A site that mixes positive and negative side chains with small residues along a helix poses an awkward chemical problem: a binder must fit the surface while replacing the water around its polar groups. The target EOG090X0K4K presented such a helix, together with an adjoining loop and strand, to the variable domains of an antibody.

Target sequence: MATSSNDKPIESSIQAKLSREFAPEHLEILNESYMHNVPKGSETHFKVVVVSNKFENTSLVQRHRMVNELLQNELKTGVHALSIVAKTPSQWENSNKTVDKSPACKGGFGR

Starting heavy and light chains: VH: QVQLVQSGAEVKKPGASVKVSCKAFGYTFTKYHIHWVRQAPGQGLEWVGWIDPLFGITNYAQKFQGRVTMTRDTSISTAYMELSRLRSDDTAVYYCARELGGANGLDIWGQGTMVTVSS VL: DIQMTQSPSSVSASVGDRVTIACRASESVGKYLNWYQQRPGKAPQLLIYAASSLHSGVPSRFSGSGSGTDFTLTINSLQPEDFATYYCQQDQILRSTFGGGTKLEIK

Backbone model:
């Protein structure tokens, strides 16, 4: 009976937390650390895409607050930058279901 | 009409594995997480883990990490829990249960599957 | 893991009585606290979720309160069908734990 160690502990935690809290219809966790001057295998820069009915009747600022508050431990323990795409299912359907990569970090989120 | 139907009772020897199935009826299987909870005879409830059937994401209680595997087959709306290296204190009724989204409780439970581990 | 302590472990009461069952978490679980009823030989049934929200179809004599670490389930006029075992469950995002249970017996 083989079991495997988790080589991506931060990504795994983010994924589990977003799945449970938002029950999303679409979920992507993108490790963007390779776009920055950090060691290979780092877990310091993420983009998350969360499509959920839980975002109905919420502002974009509220959605970002909900995700940041959920992921506070990850932000304290390793994640330097978190880019959030939080949409309702209808907003996701009205987009072409694509997500652009974040700009490269220049010493902090968004400058 | 919403229900979860589990596979039948199992008798196993120590060191073996067991795989319990949980088939969903009456709702969209991939929209809700499935939890597994066990109850030893005369004892309380013990959480084993959950699976997100849409993405296959799992999370297990620390006590079961390395011995439990939760999987699903979305084409037949069925979740599975496999427990390996069985020992006598794994004797319990194993329940599957559906979670309302956002960790809002386990609203539909299967009938339970008795797993007996004895030499 | 977050430990859940239920008290009392058992209680004897009469039909019509008001009963309060307590559940304490070893650390804050916010609102992620659920209550279940289990009759002998049956699967558990959800009563209360998110500390105080009544699940669909559950009689209004059941109520839940509390937040953080201290929670209560109250049954305000016991009926014969209420004699069962009650469990609390913390269900914070990653991992869950159940309390040890409270058996409610008819006096």
């Amino acid at each position: 009976m083989a079991t495997s160690s988790n080589d991506k502990p931060i990504e795994s935690s983010i994924q589990a937390k977003l799945s449970r809290e938002f029950a999303p219809e679409h979920l992507e966790i993108l490790n963007e650390s390779y776009m920055h001057n950090v060691p290979k295998g780092s877990e310091t820069h993420f983009k998350v895409v969360v499509v959920s009915n839980k975002f109905e009747n919420t502002s974009l600022v509220q959605r970002h607050r909900m995700v940041n508050e959920l992921l506070q431990n990850e932000l304290k323990t390793g994640v330097h930058a978190l880019s959030i795409v939080a949409k309702t299912p209808s907003q996701w359907e009205n987009s072409n279901k694509t997500v652009d990569k974040s700009p490269a970090c220049k010493g902090g989120f968004g400058r | 009409q919403v229900q979860l139907v589990q596979s039948g009772a199992e008798v196993k020897k120590p060191g073996a594995s067991v795989k319990v199935s949980c088939k969903a009826f009456g709702y969209t299987f991939t929209k809700y997480h499935i939890h597994w909870v066990r109850q030893a005879p005369g004892q309380g409830l013990e959480w084993v883990g959950w699976i997100d059937p849409l993405f296959g994401i799992t999370n297990y209680a620390q006590k079961f990490q390395g011995r439990v595997t939760m999987t699903r087959d979305t084409s037949i709306s069925t979740a599975y829990m496999e427990l390996s290296r069985l020992r006598s204190d794994d004797t319990a009724v194993y329940y599957c249960a559906r979670e309302l989204g956002g960790a809002n409780g386990l609203d539909i439970w299967g009938q339970g599957t008795m797993v007996t581990v004895s030499s | 893991d977050i430990q859940m302590t239920q008290s009392p472990s058992s209680v004897s009461a009469s039909v019509g009585d008001r009963v309060t069952i307590a559940c304490r978490a070893s650390e804050s679980v916010g609102k992620y606290l659920n209550w279940y009823q289990q009759r002998p030989g049956k699967a558990p049934q959800l009563l209360i979720y998110a500390a105080s929200s009544l699940h669909s179809g559950v009689p209004s004599r059941f109520s839940g309160s509390g937040s953080g670490t201290d929670f209560t389930l109250t049954i305000n006029s016991l009926q014969p069908e209420d004699f069962a075992t009650y469990y609390c469950q913390q269900d914070q995002i990653l991992r869950s734990t159940f309390g040890g249970g409270t058996k409610l017996e008819i006096k």

All structures and binding outcomes were computed predictions, untested by experiment. Numbering is sequential along each chain rather than by an antibody scheme. Each design was built from the best so far, called the incumbent, and its changes were carried forward only where stated.

## Design 1

Arginine was placed at heavy-chain Asn104, a CDR-H3 residue that only grazed target Lys54. The design was predicted to underperform the incumbent. It gave no reliable pose, leaving the cause unresolved.

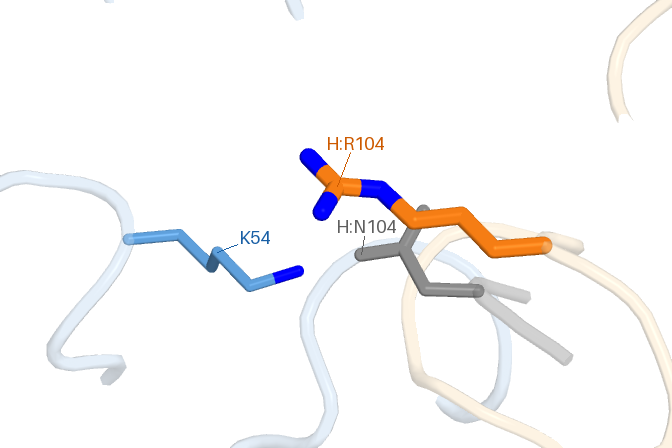
Arginine (orange) in place of heavy-chain Asn104 (gray), with target Lys54 (blue). Throughout, dashed lines are the polar contacts of just the one model drawn; the text follows the consensus of the predictions, so the two can differ.

## Design 2

The heavy chain took leucine in place of Asp52, which hydrogen-bonded to target Ser19, and tryptophan in place of Leu54, which rested against target Glu25. Much weaker binding was computed. No dependable pose emerged. Leucine cannot supply that hydrogen bond, and tryptophan may have been too bulky, but their effects were not separated.

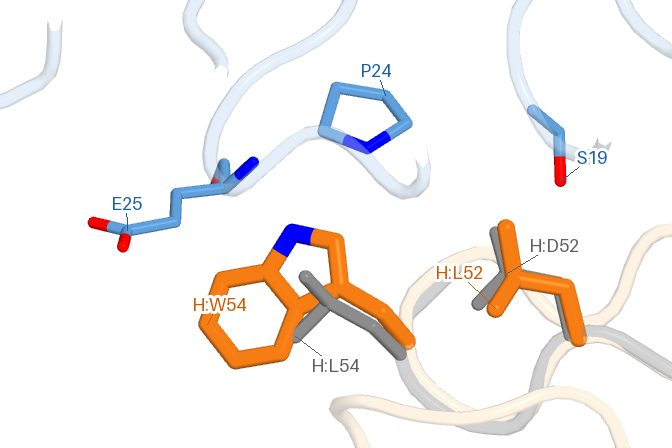
Leucine and tryptophan in place of heavy-chain Asp52 and Leu54, overlaid on the earlier pose with target Ser19, Pro24 and Glu25.

## Design 3

Phenylalanine in place of heavy-chain His33 accompanied asparagine in place of heavy-chain Asp52. Both original residues hydrogen-bonded to target Ser19, and the histidine also packed against target Ser19 and Arg20. The variant was modelled as about equal in strength to the incumbent. Asparagine kept its hydrogen bond, while phenylalanine contacted target Ser19, Arg20 and Ala23, perhaps offsetting the lost histidine bond with broader packing.

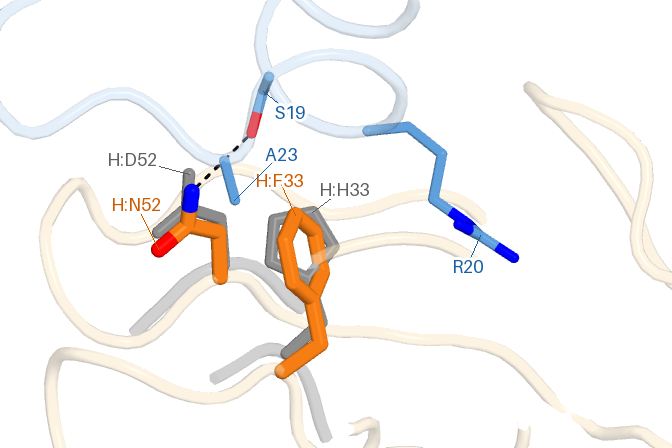
Phenylalanine and asparagine in place of heavy-chain His33 and Asp52, with target Ser19, Arg20 and Ala23.

## Design 4

Leucine alone stood in place of heavy-chain His33, the ring beside target Ser19 and Arg20. Predicted binding worsened greatly, and the pose was uncertain. Since the phenylalanine design had been tolerated, a flat ring may have mattered more here than the hydrogen bond.

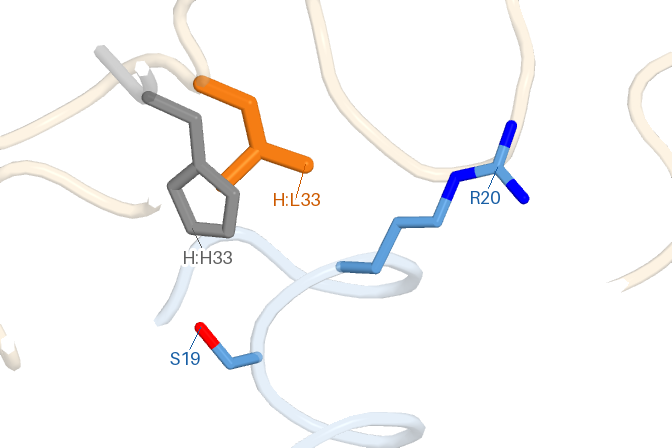
Leucine in place of heavy-chain His33, with target Ser19 and Arg20.

## Design 5

Glutamine went in place of light-chain Asp91, which formed a salt bridge from CDR-L3 to target Arg20. Relative to the incumbent, the change sharply lowered predicted affinity. The complex could not be placed reliably, plausibly because a neutral amide cannot balance arginine's charge.

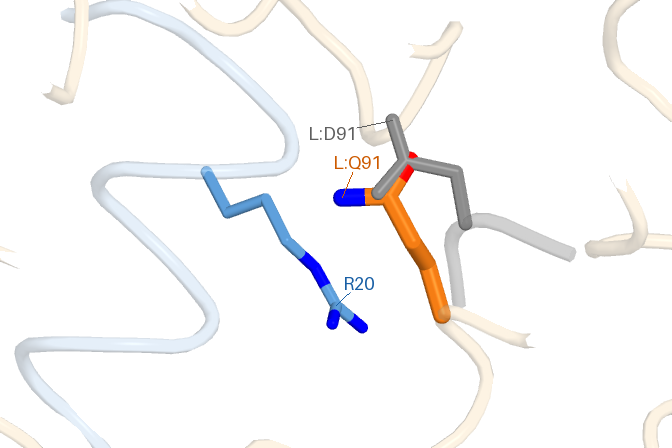
Glutamine in place of light-chain Asp91, with target Arg20.

## Design 6

This design had aspartate in place of heavy-chain Gly102, whose backbone hydrogen-bonded to that of target Arg20, and isoleucine in place of light-chain Tyr32, which brushed target Glu21. The consequence was a large predicted loss of binding. No trustworthy pose remained; a new carboxylate near target Glu21 may have been unfavorable, although either change could have been responsible.

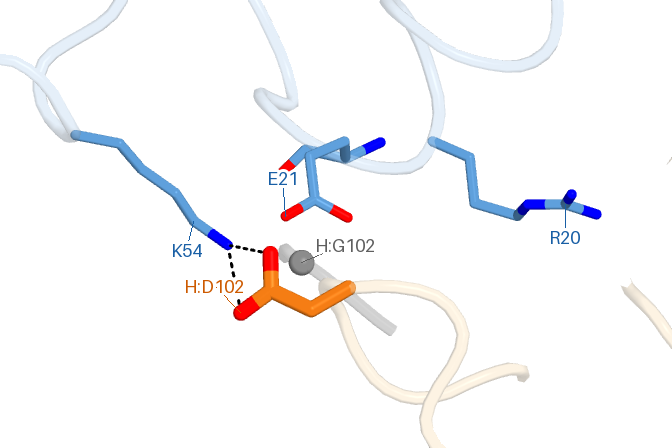
Aspartate in place of heavy-chain Gly102, with target Arg20, Glu21 and Lys54.

## Design 7

The light chain received phenylalanine in place of Ile93 and isoleucine in place of Leu94. Ile93 had contacted target Lys17, Arg20 and Leu70, with a backbone hydrogen bond to the arginine; Leu94 had lain against target Ala16 and Lys17. The pair fell far below the incumbent in predicted binding. Its pose was unresolved. Both positions stayed hydrophobic, suggesting that shape mattered at one or both.

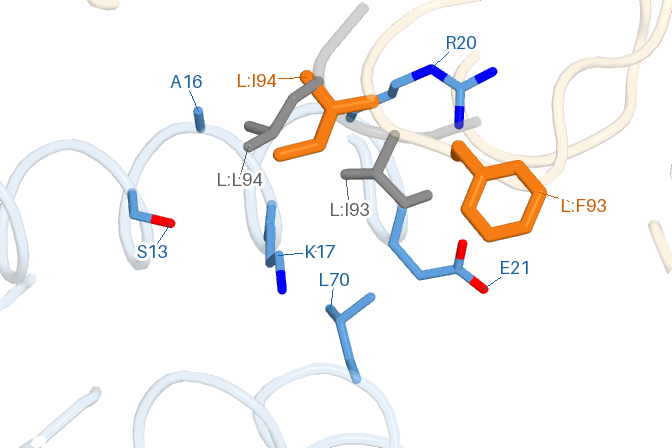
Phenylalanine and isoleucine in place of light-chain Ile93 and Leu94, with target Ala16, Lys17, Arg20 and Leu70.

## Design 8

Phenylalanine was put in place of heavy-chain Leu54, the CDR-H2 neighbor of target Glu25. Computed binding was far weaker, with no settled pose. Together with the tryptophan design, this suggested that a bulky ring fitted poorly at the start of the target strand.

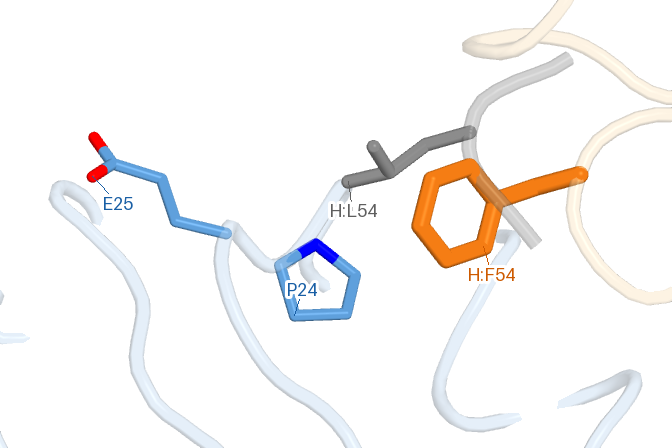
Phenylalanine in place of heavy-chain Leu54, with target Pro24 and Glu25.

## Design 9

Tryptophan in place of heavy-chain Gly101, which skimmed target Ala23 and Lys54, came with glutamine in place of light-chain Ile93, which contacted target Lys17, Arg20 and Leu70. The variant was predicted to be much the weaker binder. Without a reliable pose, crowding in CDR-H3 and lost hydrophobic packing in CDR-L3 both remained possible causes.

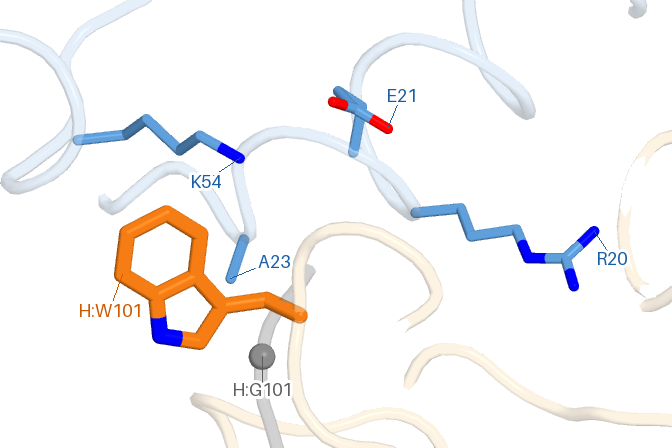
Tryptophan in place of heavy-chain Gly101, with target Arg20, Glu21, Ala23 and Lys54.

## Design 10

Tyrosine stood in place of light-chain Asp91, a charge partner of target Arg20. Modelled binding worsened, though less severely than with glutamine. The pose was again uncertain, so that difference went unexplained, but both results pointed to a need for the negative charge.

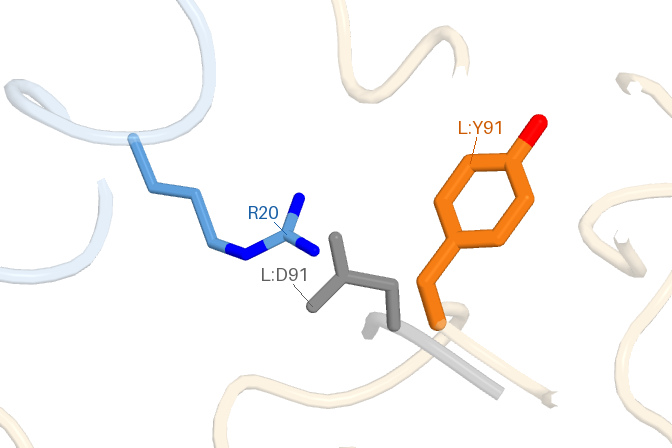
Tyrosine in place of light-chain Asp91, with target Arg20.

## Design 11

Valine in place of heavy-chain Ile57 shortened a side chain that lay against target Gln15. The change left predicted affinity far below baseline and yielded no dependable pose. Reduced reach may have contributed, but the contacts did not explain so large an effect from one carbon.

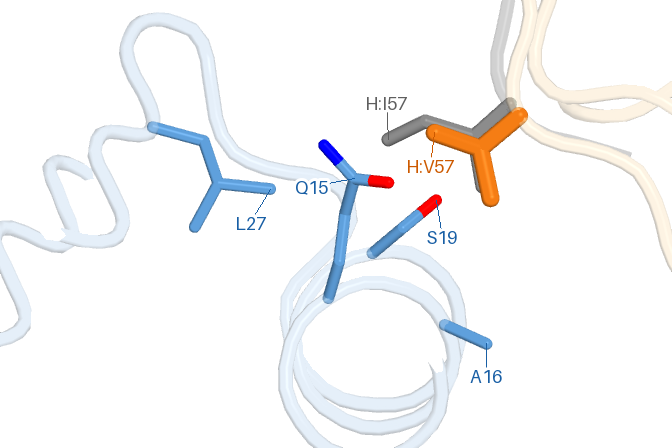
Valine in place of heavy-chain Ile57, overlaid on the earlier pose with target Gln15, Ala16, Ser19 and Leu27.

## Design 12

The heavy chain took histidine in place of Tyr32, which lacked persistent target contact, and lysine in place of Leu54, beside target Glu25. The predicted consequence was improved binding, and both changes entered the incumbent. Histidine likewise made no lasting contact, while lysine packed against target Glu25; light-chain Leu94 shifted from target Ala16 to Ser13. A flexible, positive side chain may have suited the glutamate, but no salt bridge appeared and neither change was tested alone.

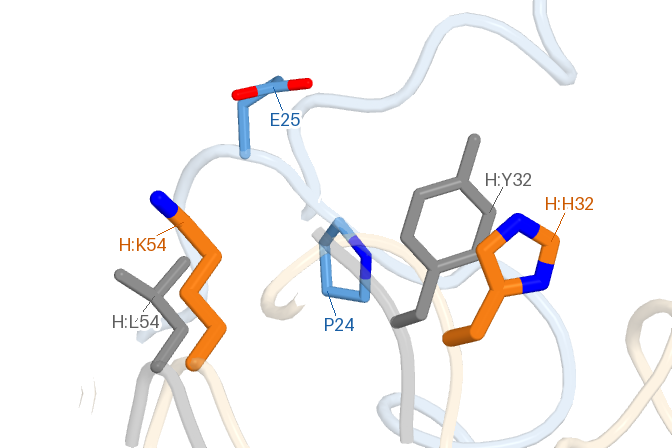
Histidine and lysine in place of heavy-chain Tyr32 and Leu54, with target Pro24 and Glu25.

## Design 13

Tyrosine went in place of heavy-chain Asn59, which scarcely reached target Ala16. The design was predicted to outperform the incumbent and replaced it. Tyrosine packed against that alanine, and light-chain Leu94 regained contact with it. The ring probably covered a small nonpolar patch that asparagine had left open.

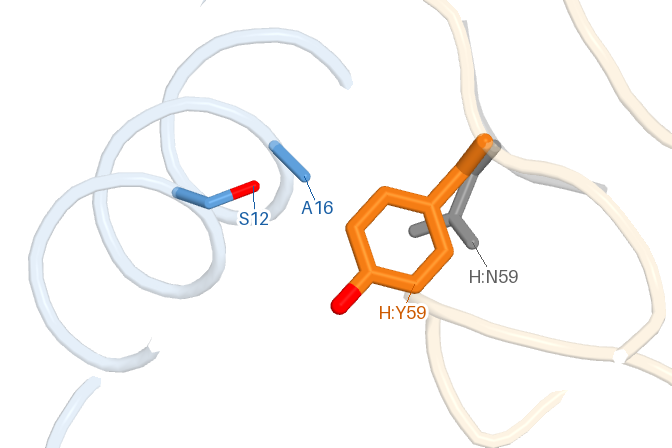
Tyrosine in place of heavy-chain Asn59, with target Ser12 and Ala16.

## Design 14

Aspartate was put in place of heavy-chain Glu99, which both packed against and salt-bridged to target Arg20. Computed binding was essentially unaltered, and the incumbent stayed. The shorter acid lost the packing but kept the bridge, while heavy-chain Lys54 gained contact with target Pro24. Charge appeared to matter more than length.

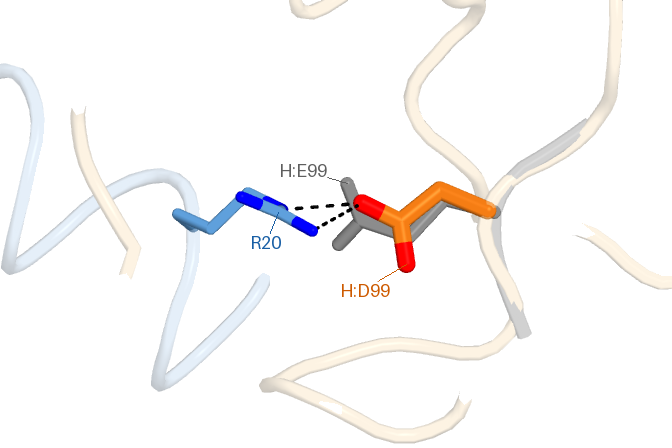
Aspartate in place of heavy-chain Glu99, with target Arg20.

## Design 15

Leucine in place of heavy-chain His33 was built into the updated incumbent, where histidine hydrogen-bonded to target Ser19 and leaned on target Arg20. The variant was by far the weaker predicted binder, with no secure pose. The intervening changes had apparently not relieved the need for a ring.

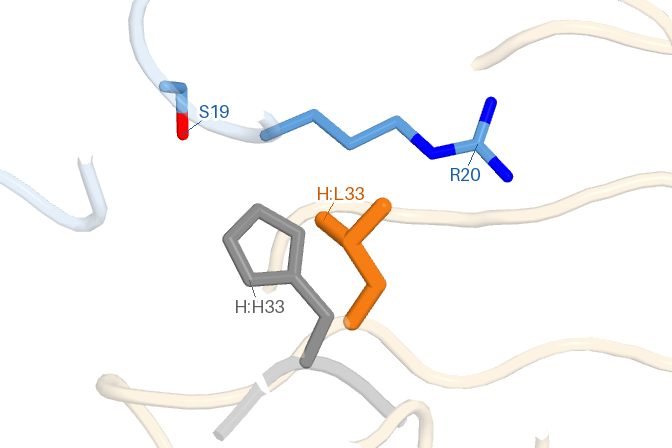
Leucine in place of heavy-chain His33, with target Ser19 and Arg20.

## Design 16

The heavy chain received threonine in place of Asp52, which hydrogen-bonded to target Ser19, and alanine in place of Gly102, whose backbone bonded to target Arg20. Predicted binding worsened greatly. Threonine hardly reached the serine, and alanine packed against target Arg20 and Glu21 without the backbone bond. Heavy-chain His33 redirected its hydrogen bond to the serine's backbone. Added packing seemingly failed to repay the disturbed polar contacts, though neither change was isolated.

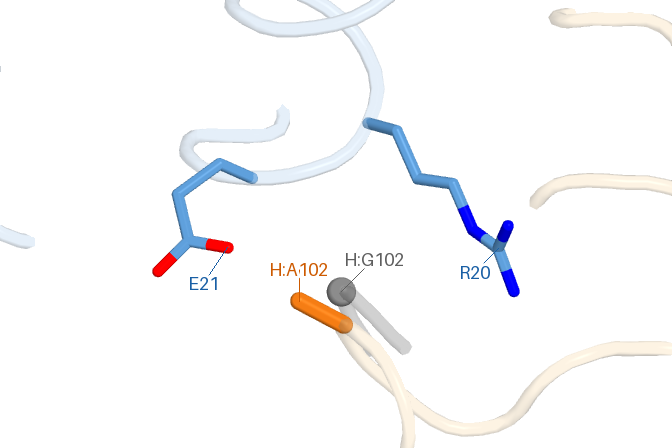
Alanine in place of heavy-chain Gly102, with target Arg20 and Glu21.

## Design 17

Arginine was again put in place of heavy-chain Asn104, which now had no sustained target contact. Against the incumbent, the change raised predicted affinity and was kept. Arginine formed a salt bridge with target Glu21, presumably outweighing its closeness to the like-charged target Arg20. Heavy-chain Ile57 gained contact with target Ala16, and light-chain Leu94 left target Ser13. The contrast with Design 1 suggested that the intervening changes had steadied a pose in which this bridge could form.

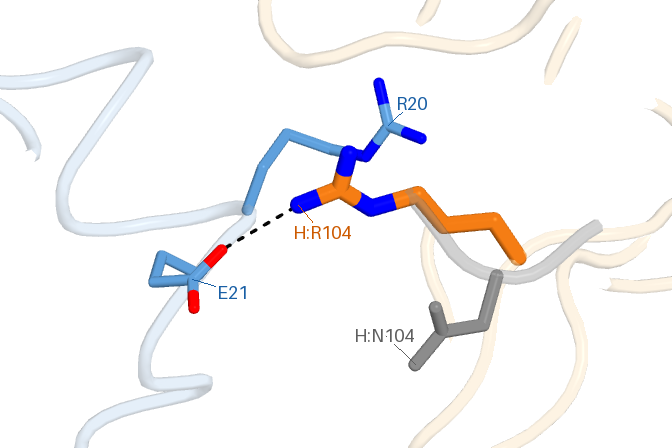
Arginine in place of heavy-chain Asn104, with target Arg20 and Glu21.

## Final design and site preferences

Design 17 was the best overall, with predicted binding far better than that of the start. It differed by heavy-chain His32, Lys54, Tyr59 and Arg104.

Final sequence: VH: QVQLVQSGAEVKKPGASVKVSCKAFGYTFTKHHIHWVRQAPGQGLEWVGWIDPKFGITYYAQKFQGRVTMTRDTSISTAYMELSRLRSDDTAVYYCARELGGARGLDIWGQGTMVTVSS VL: DIQMTQSPSSVSASVGDRVTIACRASESVGKYLNWYQQRPGKAPQLLIYAASSLHSGVPSRFSGSGSGTDFTLTINSLQPEDFATYYCQQDQILRSTFGGGTKLEIK

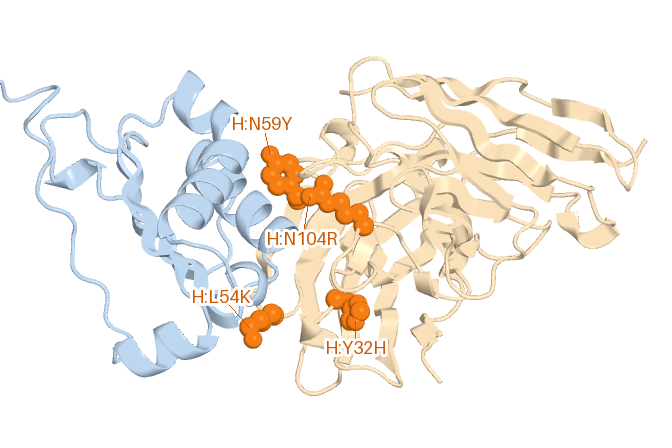
The final complex, with the target pale blue, the binder pale orange and side chains differing from the start as orange spheres.

The predictions favored an interface centered on target Ser19 and Arg20. The arginine was met by acids at light-chain 91 and heavy-chain 99, the latter of either length, and flanked by heavy-chain Trp50. The serine was best served by a ring at heavy-chain 33 and aspartate, or possibly asparagine, at heavy-chain 52.

Around this center, they favored closely fitted nonpolar packing: light-chain Ile93 and Leu94 and heavy-chain Ile57 along the helix, heavy-chain Tyr59 over target Ala16, and the unvaried heavy-chain Phe55 against the loop and strand. Positive side chains suited target Glu25 and Glu21, although heavy-chain Lys54 was tested only alongside His32, and heavy-chain Arg104 helped only in the later background.

They disfavored neutral replacements at light-chain 91 and, in the heavy chain, leucine at 33, large rings at 54 and shortening at 57. Designs that enlarged heavy-chain Gly101 or Gly102 also fared poorly, always with a second change, so glycine remained the cautious choice.